Side-chain swaps in a minibinder against a DUF2507 protein

The target is a DUF2507 domain-containing protein from Bacillaceae, possibly a single domain of it. Its site spans helices and loops, mixing hydrophobic side chains with charged groups and exposed backbone.

Target sequence: MNLQKISLMDAYMIETLRSKGVTNQELIEAKDINAWNRLHESFDFQELLNLREKDPAAFETIIEDGYQVKFVTFNGLKNLLRLKFHKMEDVDYQSVERGIRGLSLNENDRNQLTSLLSNNWTVKEEVVDGKVVLDIELVKNNI

Starting binder, 64 residues: ISFQELIRIFLENELTGKQIKAVAKKYVDQLTKDQRKKAYKFFVDFYDLSDQTKKDLLKILGLN

Backbone model:
């Protein structure tokens, strides 16, 4: 219920590794991260290992129970939808100036997405053709 | 600036293609060629860049 808060960088690193086949067990227990650096060379995964070493129990809850992101950018939202939820812009939702519209997720994924978003986003449910879809928009007075 | 801090700037800010090019140009001389390749891959993976912006970045980073 109290999700650990992590940076957008940490979330992106976790979900990038997951998208390349790294299991939750490997994220929690792997002792040699050189294999991770070879999977995606744009990140220094030492930073993710440092997060794990700081509090391994908290890291395990991040991996197994989920996380909240401290601040989600618009590009960060789109990338997390692609990497974590397997939803693609212009296929599964449409981008608008202040967010996205028409995103369809099952109930578990809706709960996970709503829980991970920072407070600069508002999630609104709509019913379209008998299905629940999400509109996710920036809070209007968020500077 | 370290490479990881450069990546953090791009990831944690809402940058336009023009701003991405400006930051890359500002810091390119502080990056090894390998780091420049990694940065380019990040830009393409994380930002939805026009083909022209991709070409401009390759030129700025000395990768073309």
């Amino acid at each position: 219920m109290n999700l650990q808060k992590i940076s957008l960088m940490d979330a992106y690193m976790i979900e990038t590794l997951r998208s390349k086949g790294v299991t939750n067990q490997e994220l929690i227990e792997a002792k040699d991260i050189n294999a991770w650096n070879r999977l995606h060379e744009s990140f220094d995964f030492q930073e993710l290992l440092n997060l794990r070493e700081k509090d391994p129990a908290a890291f395990e809850t991040i991996i197994e129970d989920g996380y909240q992101v401290k601040f989600v950018t618009f590009n960060g939202l789109k990338n997390l939808l692609r990497l974590k939820f397997h939803k693609m812009e212009d296929v599964d939702y449409q981008s608008v100036e202040r967010g996205i519209r028409g995103l369809s997720l099952n109930e578990n994924d809706r709960n996970q997405l709503t829980s991970l978003l920072s407070n600069n986003w508002t999630v609104k449910e709509e019913v379209v053709d008998g299905k629940v879809v999400l509109d996710i928009e920036l809070v209007k007075n968020n500077i | 600036i370290s490479f990881q801090e450069l990546i953090r700037i791009f990831l944690e800010n809402e940058l336009t293609g023009k701003q991405i090019k400006a930051v890359a140009k500002k810091y390119v001389d502080q990056l090894t060629k390998d780091q420049r390749k990694k940065a380019y891959k990040f830009f393409v993976d994380f930002y939805d860049l026009s083909d022209q912006t991709k070409k401009d970045l390759l030129k700025i980073l000395g990768l073309n």

All structures and outcomes here are computed predictions, untested by experiment.

At the start, binder helix 1 lays Gln4, Ile7, Arg8 and Leu11 against target Met9, and Glu14 in the following loop meets target Thr73 and Phe74. From helix 3, binder Phe42 and Phe46 rest on target Tyr12. Each round alters the template, meaning the best design so far.

Round 1. Glu14→Met and Lys38→Gly on the binder: predicted binding down versus the template. Loop residue Glu14 had hydrogen-bonded to target Thr73 and the Phe74 backbone, while Lys38 in helix 3 lay against target Glu41. Methionine lacks the carboxylate and glycine can loosen a helix, but the variant cannot be placed reliably, and neither swap can be blamed alone.

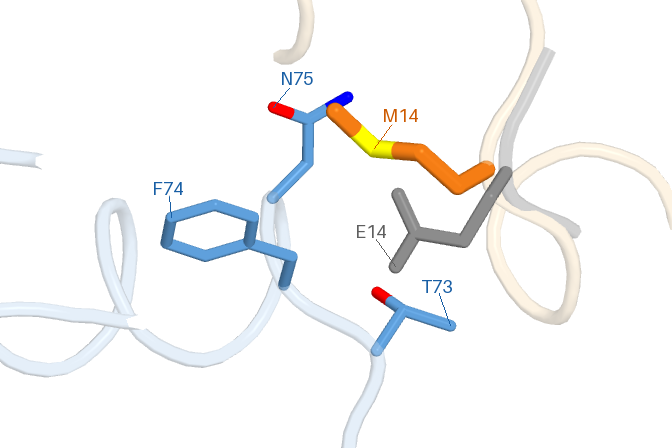
Glu14→Met, overlaid on the earlier pose near target Thr73, Phe74 and Asn75, with the old side chain gray, the new one orange and target residues blue. The close-ups each come from a single predicted structure, whose polar contacts are dashed; the text counts only contacts that most of the models share.

Round 2. Predicted binding under Asp45→Glu is improved. This helix 3 position keeps its backbone hydrogen bond to target Arg82, and now also touches and hydrogen-bonds to target His40. The extra methylene probably supplies the reach. Binder Lys41 gains a salt bridge to target Glu41 as well. Glu45 joins the template.

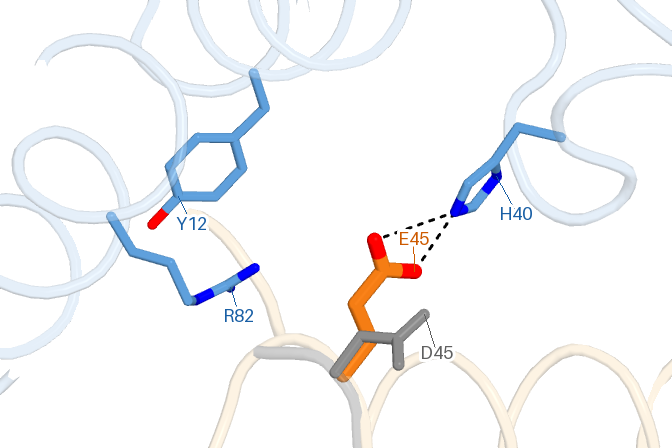
Asp45→Glu with target Tyr12, His40 and Arg82.

Round 3. Against the template, Glu45→Tyr is predicted to make a poorer binder. Tyrosine still leans on target His40, and the backbone bond to target Arg82 survives, but the hydrogen bond to the histidine is gone. Packing alone seems a poor substitute, and Glu45 stays.

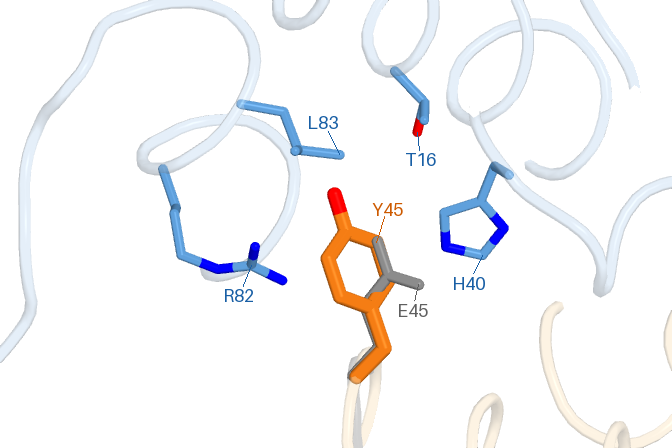
Glu45→Tyr among target Thr16, His40, Arg82 and Leu83.

Round 4. One would expect the Arg8→Val variant to bind more weakly than the template. Arginine extends from helix 1 across target Met9 to form a salt bridge with target Glu47. Valine, short and uncharged, makes no lasting contact, which plausibly explains the drop. Arg8 is kept.

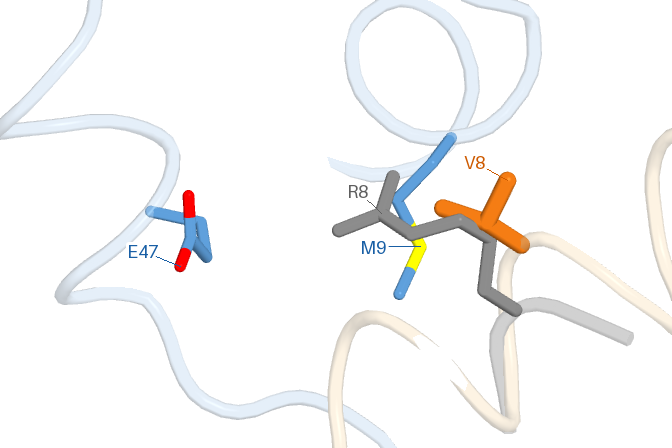
Arg8→Val with target Met9 and Glu47.

Round 5. With Glu12→Leu and Glu14→Phe together, the modelled complex weakens. Binder position 12, in helix 1, loses its hydrogen bond to the target Met9 backbone. Position 14 trades hydrogen bonds to target Thr73 and the Phe74 and Asn75 backbone for packing against target Phe71 and Thr73. Either loss could matter, and neither swap is kept.

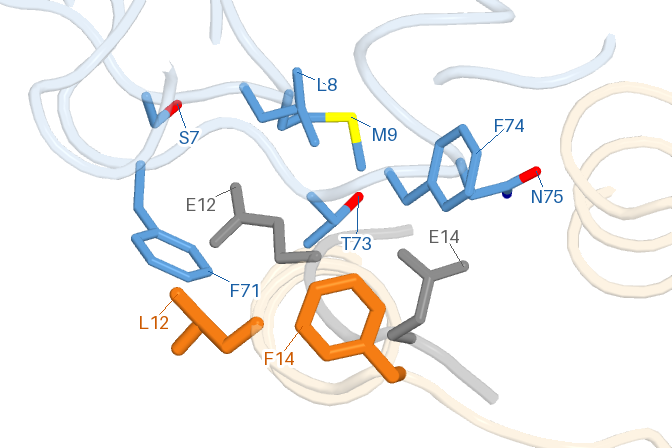
Glu12→Leu and Glu14→Phe with target Met9, Phe71, Thr73, Phe74 and Asn75.

Round 6. Arg8→Trp on the binder: computed binding down versus the template. The indole settles against target Ser7, giving up target Met9 and Glu47. Small and large neutral replacements both fall short, suggesting that arginine's charge matters along with its length. The template stands.

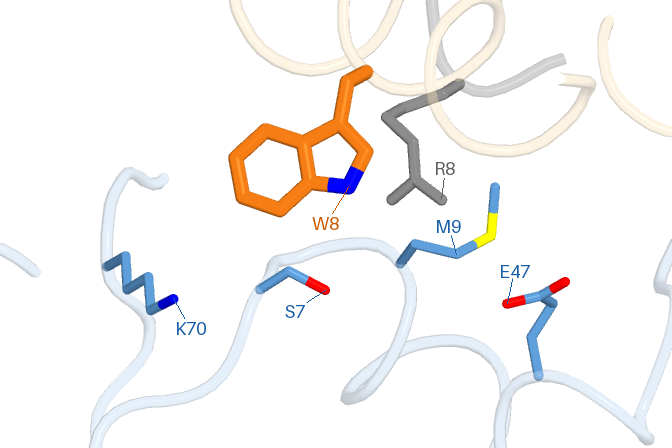
Arg8→Trp near target Ser7, Met9, Glu47 and Lys70.

Round 7. Binding under Glu14→Ile is predicted to be impaired. Isoleucine finds no stable hold where glutamate bonded to target Thr73, Phe74 and Asn75. A hydroxyl and exposed backbone amides suit a carboxylate, and a branched hydrocarbon probably offers them little. Glu14 remains.

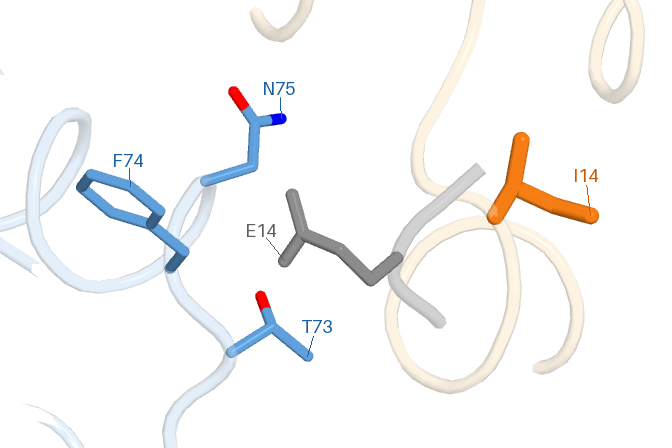
Glu14→Ile facing target Thr73, Phe74 and Asn75.

Round 8. Against the template, Glu14→Phe is predicted to leave a far poorer binder. The ring rests on target Thr73 but replaces none of glutamate's hydrogen bonds, the likely cost. The contacts do not explain why this swap fares worse alone than alongside Glu12→Leu. It is dropped.

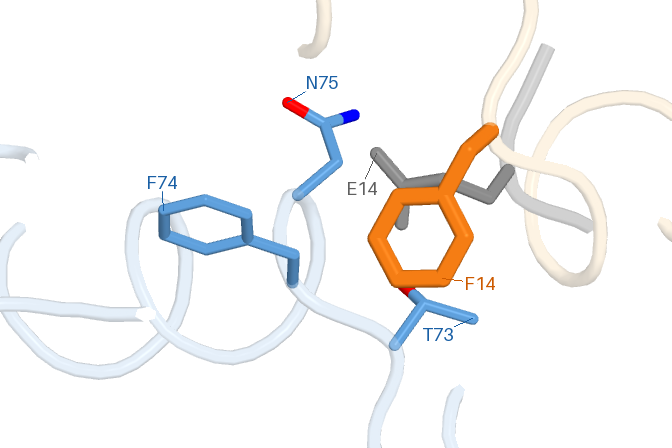
Glu14→Phe facing target Thr73, Phe74 and Asn75.

Round 9. One would expect the Ile7→Val variant to hold the target less tightly than the template does. Valine actually packs against target Met9, which isoleucine only grazes in the template. The cost may be indirect: along helix 1, binder Gln4 loses its hydrogen bond to target Glu47, and binder Glu12 its bond to the target Met9 backbone. Ile7 stays.

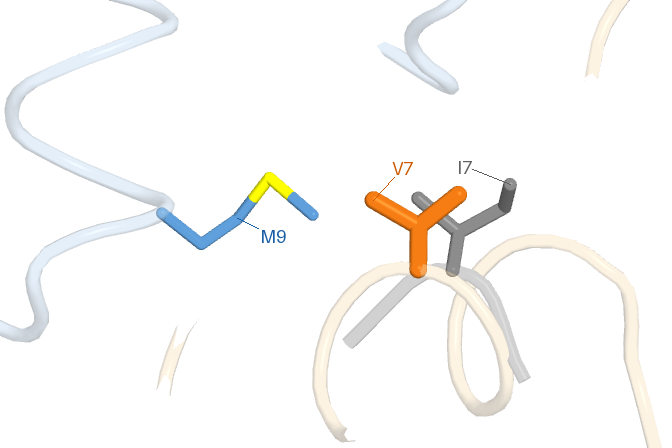
Ile7→Val beside target Met9.

Round 10. Owing to Asn13→Tyr and Glu14→Met, the predicted complex weakens sharply. In the binder loop, Asn13 had only brushed target Thr73, and tyrosine finds no regular partner. Methionine lies against target Thr73 and Phe74 without hydrogen bonding. This fits the other position 14 results, though the swaps' shares cannot be separated. Both are discarded.

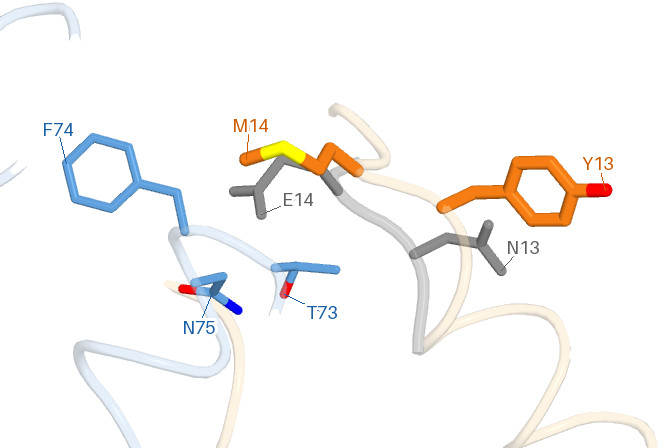
Asn13→Tyr and Glu14→Met with target Thr73, Phe74 and Asn75.

Round 11. Gln4→His and Glu45→Leu on the binder: predicted binding down versus the template. Histidine touches target Met9 and Glu47 but lacks glutamine's hydrogen bond to the latter, and the salt bridge from binder Arg8 disappears. Leucine keeps the backbone bond to target Arg82 but loses target His40. Polar losses on either helix could be responsible. The template is unchanged.

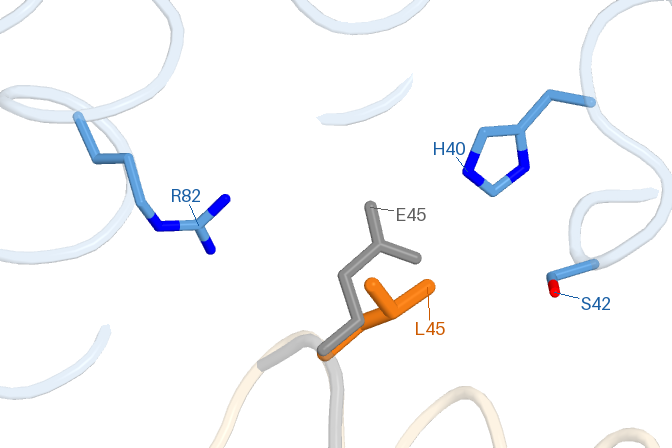
Glu45→Leu with target His40, Ser42 and Arg82.

Round 12. Modelled binding under Glu12→Tyr is impaired. The new tyrosine keeps the bond to the target Met9 backbone, hydrogen-bonds to target Ser7 and touches target Leu8. However, binder Glu14 loses its hydrogen bond to target Thr73, and binder Phe42 leaves target Phe43. These losses may outweigh the local gains, and Glu12 is retained.

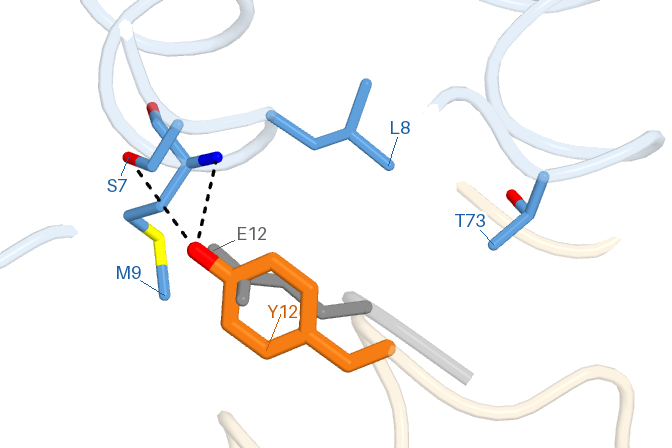
Glu12→Tyr near target Ser7, Leu8, Met9 and Thr73.

Round 13. Against the template, Gln4→Arg is predicted to give a poorer binder. A salt bridge to target Glu47 replaces glutamine's hydrogen bond, but binder Arg8 loses its own bridge there. The arginines, a helical turn apart, appear to compete for the same carboxylate. Gln4 stays.

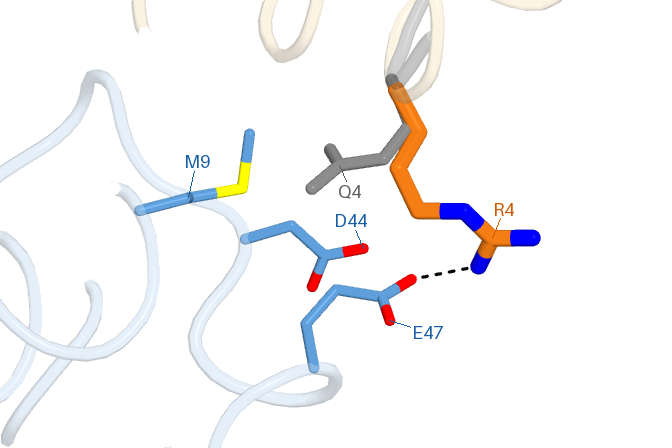
Gln4→Arg with target Met9, Asp44 and Glu47.

Round 14. One would expect the Leu11→Tyr variant to bind more weakly than the template. Leucine sits on target Met9 and Tyr12, whereas the larger ring contacts target Ser7, Leu8 and Met9. Binder Arg8 loses its salt bridge and binder Glu12 its bond to the target backbone, as though the bulk displaces helix 1. The swap is set aside.

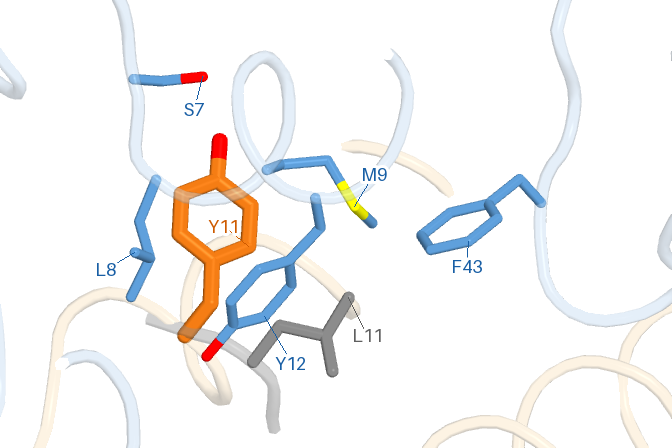
Leu11→Tyr among target Ser7, Leu8, Met9, Tyr12 and Phe43.

Round 15. Owing to Leu11→Val, the predicted complex strengthens greatly. Valine keeps target Met9 and Tyr12 and adds target Leu8. Binder Phe3 now reaches target Ser42, and binder Gln4 packs against target Met9 and Phe43 while giving up its hydrogen bond to target Glu47. A smaller hydrophobic side chain may let helix 1 seat more snugly. Val11 enters the template.

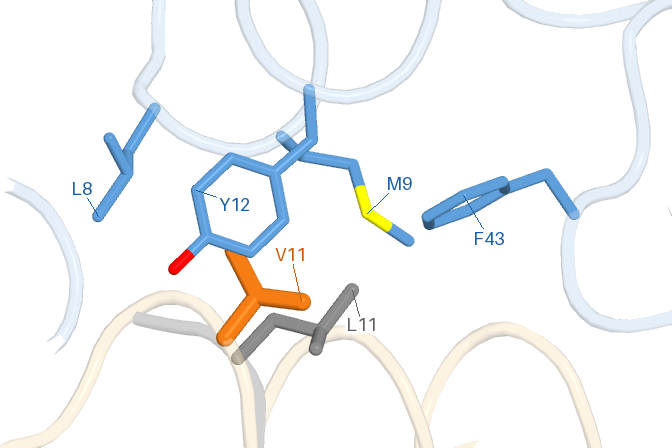
Leu11→Val among target Leu8, Met9, Tyr12 and Phe43.

Round 16. Lys38→Ile and Phe43→Leu on the binder: predicted binding up versus the template. Both lie in helix 3. Isoleucine extends lysine's packing on target Glu41 to target Ser42, while binder position 43 has no persistent target contact before or after. Binder Phe46 gains target Leu83, and binder Arg8 packs against target Met9. Better surface fit or internal repacking could each contribute, and the swaps are carried forward together.

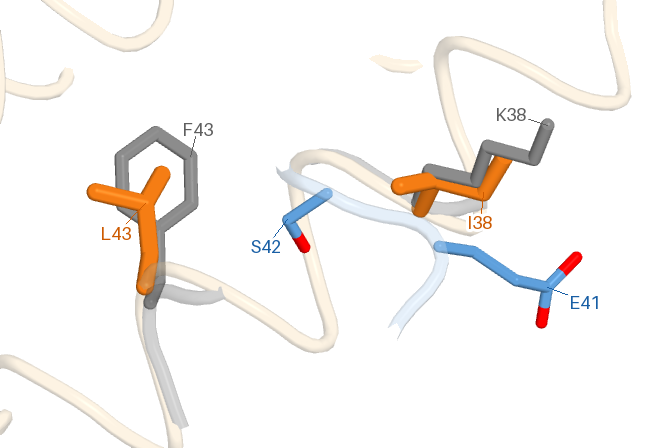
Lys38→Ile and Phe43→Leu with target Glu41 and Ser42.

The best design overall carries Leu11→Val, Lys38→Ile, Phe43→Leu and Asp45→Glu. It is predicted to bind far better than the start, with a confidently modelled interface.

Final sequence: ISFQELIRIFVENELTGKQIKAVAKKYVDQLTKDQRKIAYKFLVEFYDLSDQTKKDLLKILGLN

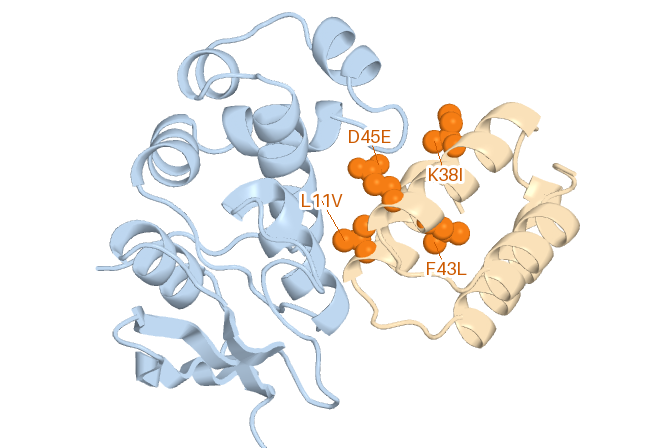
The final complex, with the target pale blue, the binder pale orange and side chains that differ from the start as orange spheres.

On binder helix 1, the predictions favor a compact hydrophobic Val11 against target Leu8, Met9 and Tyr12, Ile7 beside target Met9, and a long, positive Arg8 paired with target Glu47. They prefer neutral Gln4 nearby, and Glu12 along the target backbone. In the binder loop, they favor the Glu14 carboxylate, hydrogen-bonded to target Thr73 and the adjoining backbone, over every hydrophobic replacement tried.

On helix 3, they favor Glu45, long enough to bond with target His40, and the aliphatic pair Ile38 and Leu43. Binder Phe42 and Phe46 provide aromatic packing around target Phe43, though neither is varied here. The predictions argue against a bulky ring at binder position 11, a competing arginine at 4, and trading the charged side chains at 8, 12, 14 or 45 for aliphatic or aromatic ones.